# Antibody Fv design against a PilZ domain-containing protein

Target, a PilZ domain-containing protein: MQRRDFFRQPIPASISAQCYVPTANRSDESAIPIVDISYGGLGLLGIHPDFELDSGQLLRGCRVELGSLGIIHCDLLIGSQSAVTLKNGIATVRTSCKFQHLTSNAKNLLQRFIFLLEQQSLNSK

Starting Fv, numbered sequentially along VH and along VL: VH: DVQLQESGPGLVKPSQSLSLTCTVTGYSVSSAILSNWIRQFPGNKLEWMGYIRLDGDIDYNPSLKSRISITRDTSKNQFFLQLNSVTTEDTATYYCAITIGIEEYWGQGTLVTVSA VL: DIVLTQSPTIMSVSPGEKVTLTCSASSSIINQNFYWYQQKPGSSPKVWIYSVSNLASGVPARFSGSGSGTSYSLTISSMEAEDAASYFCLQEGDDAWTFGGGTKLELK

The two are predicted to dock like this:
Amino acid sequence: MQRRDFFRQPIPASISAQCYVPTANRSDESAIPIVDISYGGLGLLGIHPDFELDSGQLLRGCRVELGSLGIIHCDLLIGSQSAVTLKNGIATVRTSCKFQHLTSNAKNLLQRFIFLLEQQSLNSK
Amino acid sequence: DVQLQESGPGLVKPSQSLSLTCTVTGYSVSSAILSNWIRQFPGNKLEWMGYIRLDGDIDYNPSLKSRISITRDTSKNQFFLQLNSVTTEDTATYYCAITIGIEEYWGQGTLVTVSA
Amino acid sequence: DIVLTQSPTIMSVSPGEKVTLTCSASSSIINQNFYWYQQKPGSSPKVWIYSVSNLASGVPARFSGSGSGTSYSLTISSMEAEDAASYFCLQEGDDAWTFGGGTKLELK
Repeated sequence: MQRRDFFRQPIPASISAQCYVPTANRSDESAIPIVDISYGGLGLLGIHPDFELDSGQLLRGCRVELGSLGIIHCDLLIGSQSAVTLKNGIATVRTSCKFQHLTSNAKNLLQRFIFLLEQQSLNSK
Repeated sequence: DVQLQESGPGLVKPSQSLSLTCTVTGYSVSSAILSNWIRQFPGNKLEWMGYIRLDGDIDYNPSLKSRISITRDTSKNQFFLQLNSVTTEDTATYYCAITIGIEEYWGQGTLVTVSA
Repeated sequence: DIVLTQSPTIMSVSPGEKVTLTCSASSSIINQNFYWYQQKPGSSPKVWIYSVSNLASGVPARFSGSGSGTSYSLTISSMEAEDAASYFCLQEGDDAWTFGGGTKLELK
């Protein structure tokens, strides 16, 4: 299933999907929008100077919101960044991340979410 | 329509292995999020035994982990349960089930009796 | 392991009565992991309510689910003959999925 681990599904704006990253104070979290998701990782949207988003850095203790299905807990290994232009013309970045330390339950929920995204994409075309 | 059917021996002797087949029609086993085995004891208590997930990873109930094996054959659209070293306490109705998104489809169940 | 306790084991209810079935957990459960199943004699269990409060397809509107943490309930606003069945709670935990022992709901 190696190819499916990297096949990204776009997340429509109608579906709430945020990555909550703990701040240094661990009692606070910063929300970072997720623009796409796969079995192996996700893309974070925007420039976030409060976090080290350099390749090879590890974001620990993340909570990943999967629409109304629920929330998974994981660490995120930061990969590459790429330029993105939003629909309104604003230039920003997409940061590639790989899931680390997913539990079996988290993988089940993730794969259900991707299934629902795929079904929504097919139905909207 | 999605249908599941359990098959295998209804009687197994103690210390032997229990082997069951789940045959799926109307949906591809390779596309199911989870392919599950569940059993129901006399007295109606339910026990989740394990599953194969879409990505091929397998998760077993820790109480069974030393003697259970779950496999699949996507070319035949089947998945399988093997439970080794059975005792009379393994007497139960065995169900297979697949998870498709949020929907679950179950077989009708097959009674397996473990008796000398 | 999270132990799910359903009590009583058998409940007899007259037609039209409100029914509340309970499921208690030995430790806190996240709502997304909690399910109810219905099983009629001679049939396999069916998902009845998923993620605490969402009715599965075809489940009558007289059913509802509620709860959080360690305490969960299934309610039937008005008992019908077809609701006589066994009801099981399930949690889908990371260590193991566990079922409650079930409550057999009978029509008086």

All structures and outcomes here are computed predictions, with no binding measurements behind them.

Step 1. The predicted outcome of VH Ser30→Thr + VH Tyr51→Asn is a loss in target engagement. VH Ser30 has no lasting contact, while VH Tyr51 in CDR-H2 hydrogen-bonds to Asn108 on a target helix. The variant cannot be placed reliably on the target. Asparagine can also hydrogen-bond but may be too short to reach, although the two mutations are not tested separately. The starting design remains the running best.

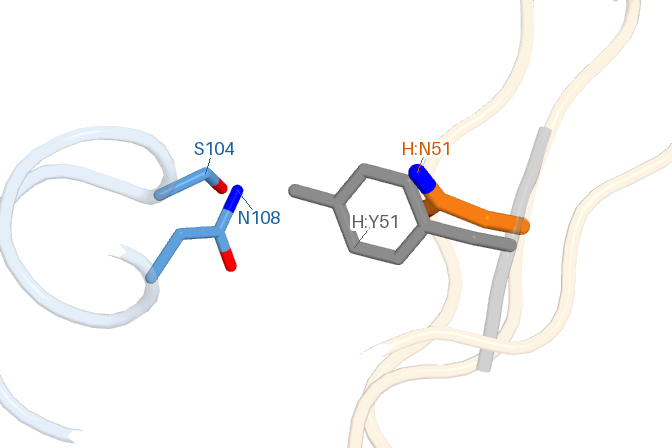
VH Tyr51→Asn near target Ser104 and Asn108, with the old side chain gray, the new one orange and target residues blue. In every panel, a dashed line is a polar contact in that particular model; a bond that most other predictions lack is treated as absent in the text.

Step 2. With VH Ile33→Leu + VH Leu34→Phe, the Fv is predicted to bind about as tightly as the running best. In CDR-H1, VH Leu33 keeps the isoleucine's packing against target Gln111 and Arg112 and adds Phe115. The larger VH Phe34 still meets target Asn108 and also reaches Arg112. Contacts shift elsewhere too: CDR-H2 gains some, while VL Gln32 loses its hold on target Gly70 and Ile71. Gains and losses may cancel, and neither mutation is kept.

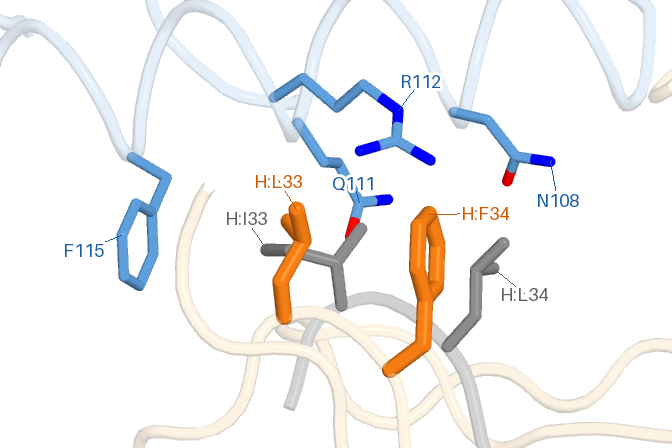
VH Ile33→Leu + VH Leu34→Phe with target Asn108, Gln111, Arg112 and Phe115.

Step 3. Following VH Thr99→Gly + VL Glu92→Leu, the modelled complex is far less stable. VH Thr99 in CDR-H3 only grazes target Arg112, but VL Glu92 in CDR-L3 forms a salt bridge with it. No dependable binding mode emerges for the variant. Leucine cannot balance the arginine's charge and glycine removes a side chain beside it, so either could contribute. Both are dropped.

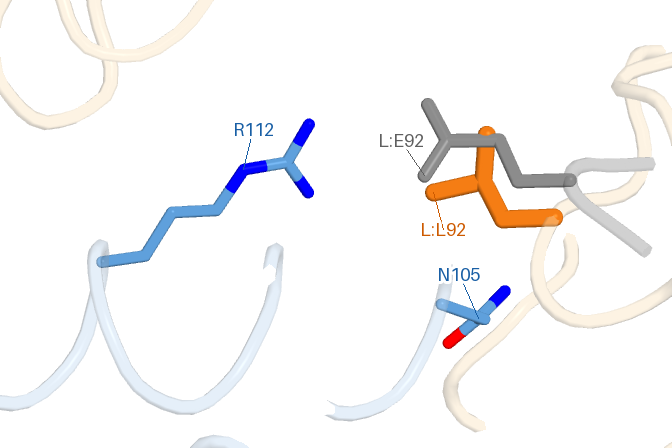
VL Glu92→Leu near target Asn105 and Arg112, with the variant overlaid on the earlier design's pose.

Step 4. VH Thr99→Ile + VL Gln32→Lys improves predicted engagement of the target. VH Ile99 packs against target Arg112, probably because its larger nonpolar side chain fills space that threonine leaves open. In CDR-L1, VL Lys32 stays against target Gly70 but lacks the glutamine's hydrogen bond to the Ile71 backbone.

Nearby, VL Asn31 gains a backbone-to-backbone hydrogen bond with target Ile71, VL Ile30 settles against target His73, and VL Ser51 bonds to the backbone of target Leu69. VH Asp57 loses its salt bridge to target Lys107, and VH Leu54 eases away from target Tyr39. The pair shares the credit and is carried forward as the new running best.

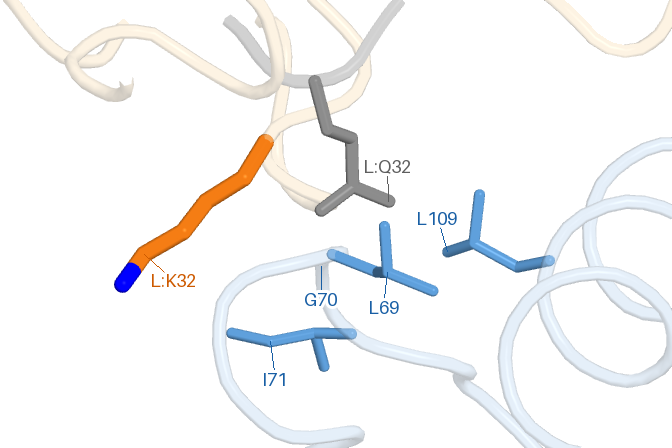
VL Gln32→Lys with target Leu69, Gly70, Ile71 and Leu109.

Step 5. With VH Asp55→Ser + VH Ile99→Val, the Fv is expected to bind more loosely than the running best. VH Ser55 does not keep the aspartate's hydrogen bond to target Gln111, and VH Val99 only brushes target Arg112. VL Tyr35 also loses its hydrogen bond to that arginine. Both new side chains are shorter, and lost reach is a plausible cause. Neither is retained.

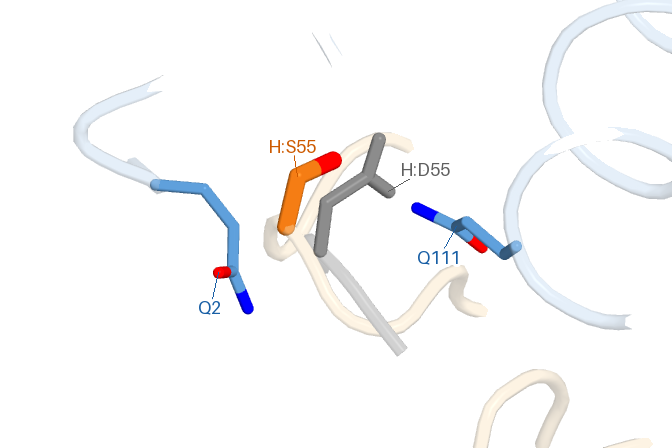
VH Asp55→Ser with target Gln2 and Gln111.

Step 6. Following VH Ile99→Lys + VL Ile30→Leu, the predicted complex is much less stable. The original isoleucines rest against target Arg112 and His73 respectively, and the variant's position on the target is uncertain. Lysine would put a positive charge beside the arginine, which seems more disruptive than swapping isoleucine for its isomer, though neither change is isolated. The running best stands.

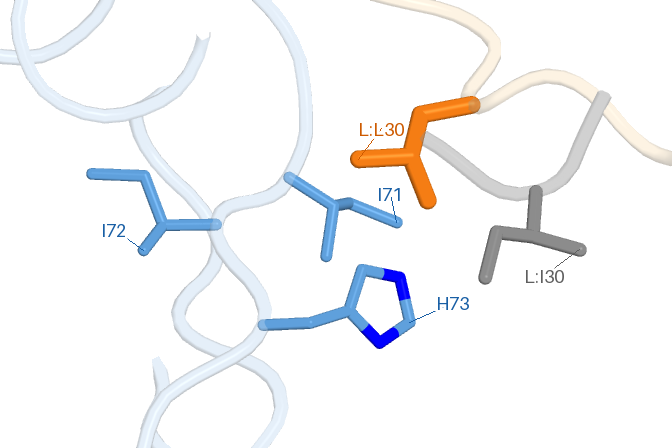
VL Ile30→Leu near target Ile71, Ile72 and His73, with the variant superimposed on the earlier design's pose.

Step 7. The computed outcome of VH Arg53→Tyr + VH Gly101→Tyr is a large loss in engagement. Despite the like charge of target Lys107, VH Arg53 lies along Lys107, Asn108 and Gln111, hydrogen-bonding to Asn108 and the Ser104 backbone. VH Gly101 sits lightly against target Arg112, Phe115 and Leu116. The variant finds no reliable placement. One tyrosine may fail to replace the arginine's bonds, and the other may not fit where glycine does. Both are discarded.

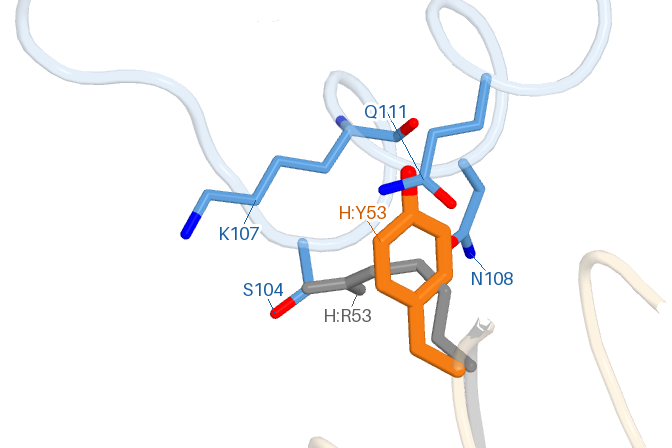
VH Arg53→Tyr near target Ser104, Lys107, Asn108 and Gln111, with the variant laid over the earlier design's pose.

Step 8. With VH Tyr27→Gln + VH Ile102→Pro, predicted binding is far looser. VH Tyr27 only skims target Phe115, as VH Ile102 does target Leu69 and Leu116, yet the variant has no well-defined binding mode. Such light contacts do not explain the result. Proline may distort CDR-H3, or the tyrosine may support CDR-H1. Neither mutation is kept.

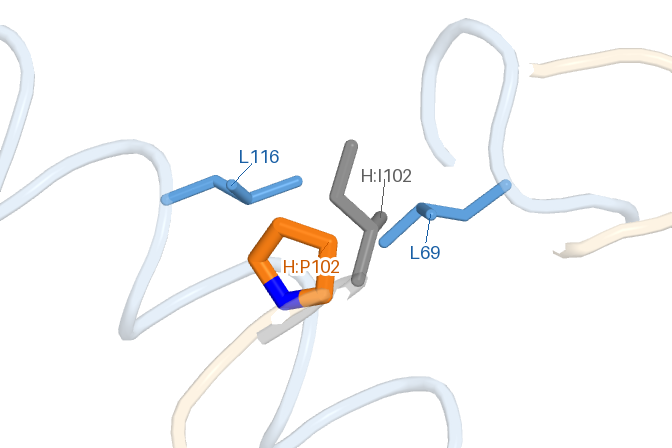
VH Ile102→Pro with target Leu69 and Leu116.

Step 9. Following VH Leu54→Pro + VH Glu104→Gln, the modelled complex is less stable. VH Leu54 lightly touches target Arg4, Tyr39 and Gln111, whereas proline brushes only Gln111. VH position 104 has no lasting contact in either form. The neighboring VH Arg53 stops packing against target Lys107, Asn108 and Gln111, which suggests that proline reshapes CDR-H2. The running best is unchanged.

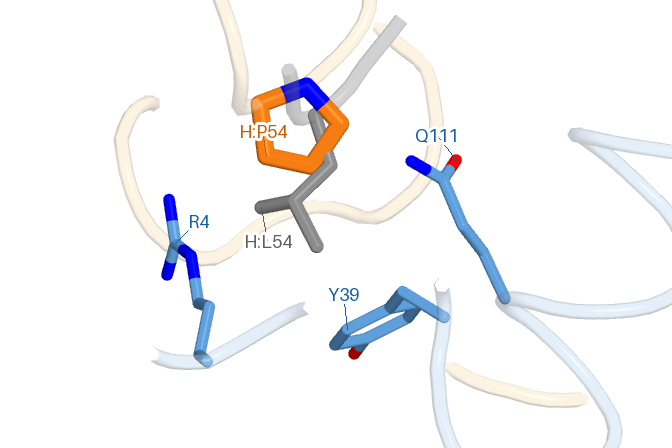
VH Leu54→Pro with target Arg4, Tyr39 and Gln111.

Step 10. VH Tyr51→Leu + VL Trp97→Tyr brings a large predicted loss in engagement. Both original residues meet target Asn108, VH Tyr51 through a hydrogen bond and VL Trp97 only marginally. The variant cannot be positioned with confidence. Leucine has no side-chain group to make that bond, and a smaller ring at VL position 97 may also disturb VH–VL packing. Both are dropped.

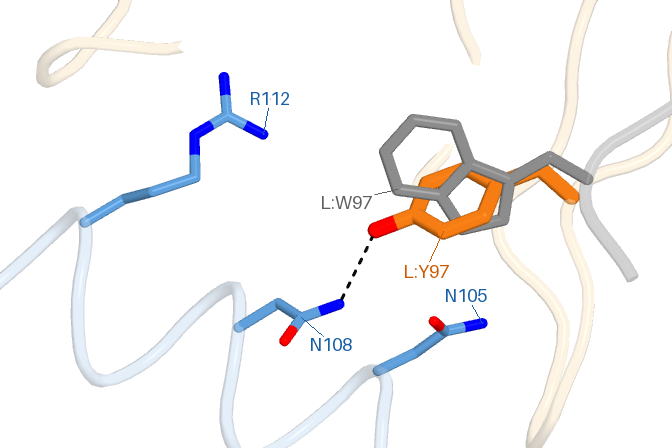
VL Trp97→Tyr with target Asn105, Asn108 and Arg112.

Step 11. With VH Tyr51→Asn + VH Gly101→Tyr, the Fv is predicted to bind far more loosely. The pair removes the tyrosine that bonds to target Asn108 and adds bulk beside target Arg112, Phe115 and Leu116, and no trustworthy placement results. Each mutation appears in an earlier losing pair, which casts suspicion on both without isolating either. The running best stands.

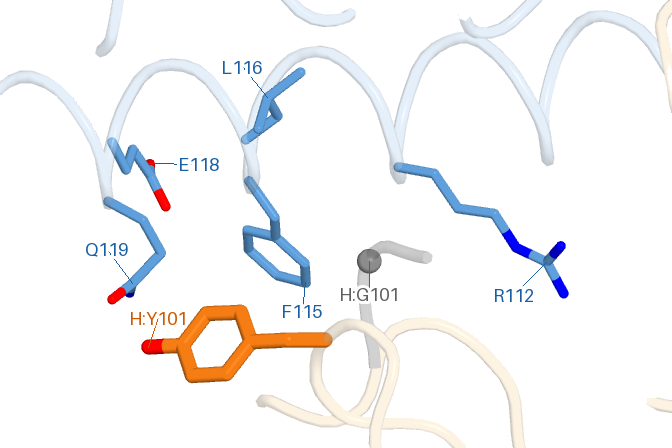
VH Gly101→Tyr with target Arg112, Phe115, Leu116, Glu118 and Gln119.

Step 12. Following VH Ile102→Val + VL Asn33→Leu, the predicted complex is far more stable. VH Val102 keeps the same light contact with target Leu69 and Leu116. VL Leu33 packs against target Asn105 and Leu109, which the asparagine only grazes. A nonpolar side chain should suit Leu109, making this the likelier contributor, though it is not tested alone.

VL Lys32 also gains a salt bridge to target Glu65, and VL Asn54 a hydrogen bond to target Ser68. VH Asp55 loses its bond to target Gln111, so that bond appears dispensable here. Both mutations enter the new running best.

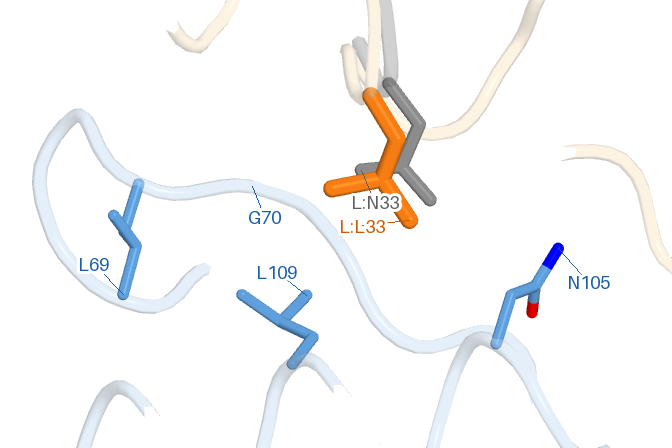
VL Asn33→Leu with target Leu69, Gly70, Asn105 and Leu109.

Step 13. The predicted outcome of VL Ile30→Gln + VL Glu92→Tyr is a large loss in engagement. VL Gln30 lacks the isoleucine's packing and backbone hydrogen bond with target His73. VL Tyr92 only brushes target Asn105 and Arg112, giving up a backbone hydrogen bond to the first and the salt bridge to the second. The bridge from VL Lys32 to target Glu65 also goes, among other contacts. A new backbone bond from VH Gly101 to target Arg112 apparently cannot compensate, and the pair is discarded.

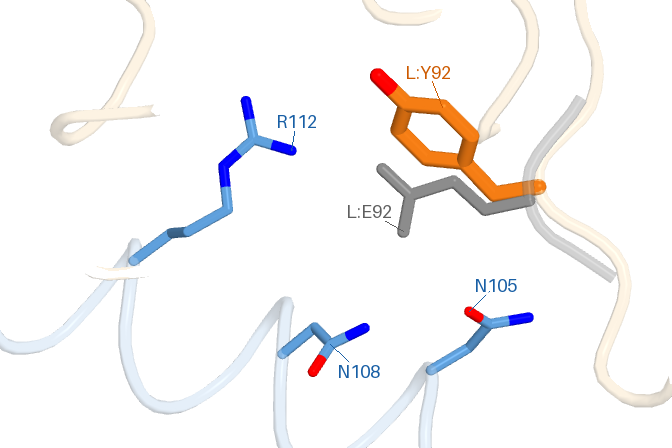
VL Glu92→Tyr with target Asn105, Asn108 and Arg112.

Step 14. With VH Tyr27→Gln + VL Ser51→His, computed binding is much looser. VH Gln27 loses the tyrosine's faint contact with target Phe115. In CDR-L2, VL His51 preserves the serine's packing against target Leu69 and the bond to its backbone. Although VL Asp94 gains contact with target Asn105, VL Ile30 and VL Asn31 let go of target His73 and Ile71. The bulkier histidine may displace CDR-L1, but VH Tyr27→Gln also features in the loss at step 8. Neither is kept.

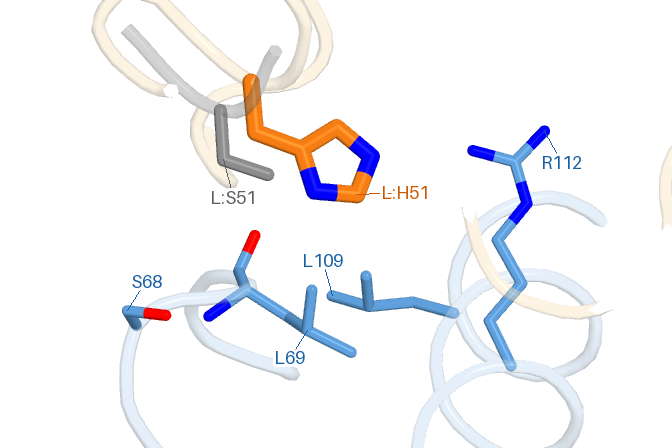
VL Ser51→His with target Ser68, Leu69, Leu109 and Arg112.

Step 15. Following VL Tyr50→His + VL Gly93→Ala, the modelled complex is far less stable. The framework residue VL Tyr50 lies against target Leu69, and VL Gly93 just touches target Asn105. The variant's placement is unresolved. The smaller, more polar histidine may cover the leucine poorly, while alanine may crowd or strain CDR-L3. Both are dropped.

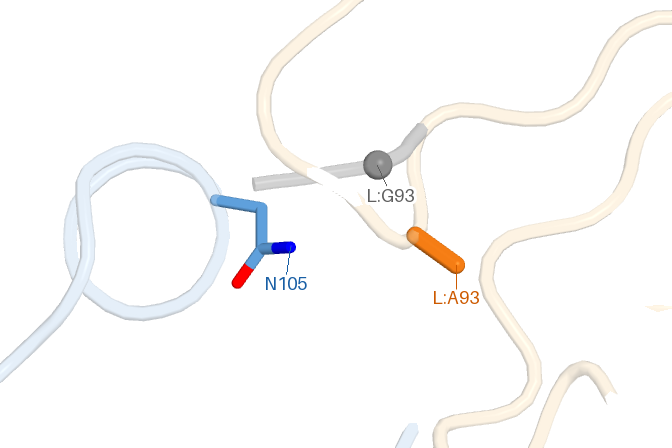
VL Gly93→Ala with target Asn105.

The best design overall comes from step 12 and carries VH Thr99→Ile + VH Ile102→Val + VL Gln32→Lys + VL Asn33→Leu. It has a confidently modelled interface and is predicted to bind far better than the starting Fv.

Final Fv: VH: DVQLQESGPGLVKPSQSLSLTCTVTGYSVSSAILSNWIRQFPGNKLEWMGYIRLDGDIDYNPSLKSRISITRDTSKNQFFLQLNSVTTEDTATYYCAIIIGVEEYWGQGTLVTVSA VL: DIVLTQSPTIMSVSPGEKVTLTCSASSSIINKLFYWYQQKPGSSPKVWIYSVSNLASGVPARFSGSGSGTSYSLTISSMEAEDAASYFCLQEGDDAWTFGGGTKLELK

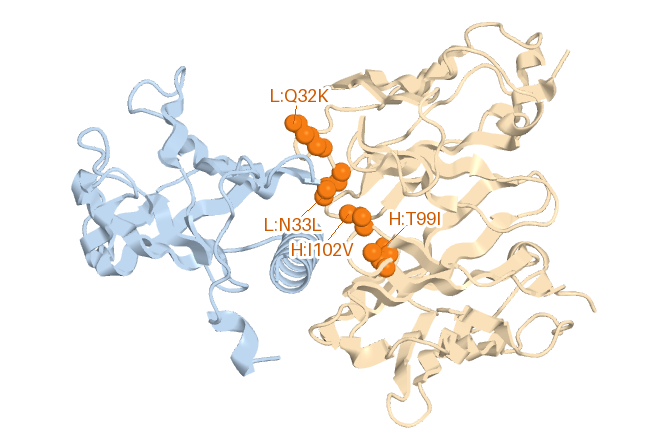
The whole final complex, with the target pale blue, the binder pale orange and side chains that differ from the start as orange spheres.

The predictions favor a binder that grips both the target helix from Ser104 to Leu116 and the stretch from Glu65 to His73. On the helix, target Arg112 is best served by an acid at VL Glu92, a hydroxyl at VL Tyr35 and nonpolar bulk at VH Ile99. Target Asn108 takes hydrogen bonds from the long side chains of VH Tyr51 and VH Arg53, while VH Asp59 and VL Asp94 bond to target Ser104 and Thr103 respectively. Aliphatic side chains cover target Leu109 (VL Leu33) and Phe115 (VH Ile33 and VH Ile100).

Along the other stretch, the favored design places a positive charge, VL Lys32, by target Glu65 and an aromatic ring, VL Tyr50, on target Leu69. A small polar residue, VL Ser51, bonds to the backbone of that leucine, and VL Ile30 and VL Asn31 hold target His73 and Ile71 through backbone hydrogen bonds.

Because every mutation comes in a pair, the cautions are inferences. The predictions argue against removing the acid beside target Arg112, or putting a smaller or positive side chain at VH position 99. They also disfavor replacing VH Tyr27 or VH Tyr51, enlarging VH Gly101 or VL Gly93, and introducing proline at VH positions 54 or 102.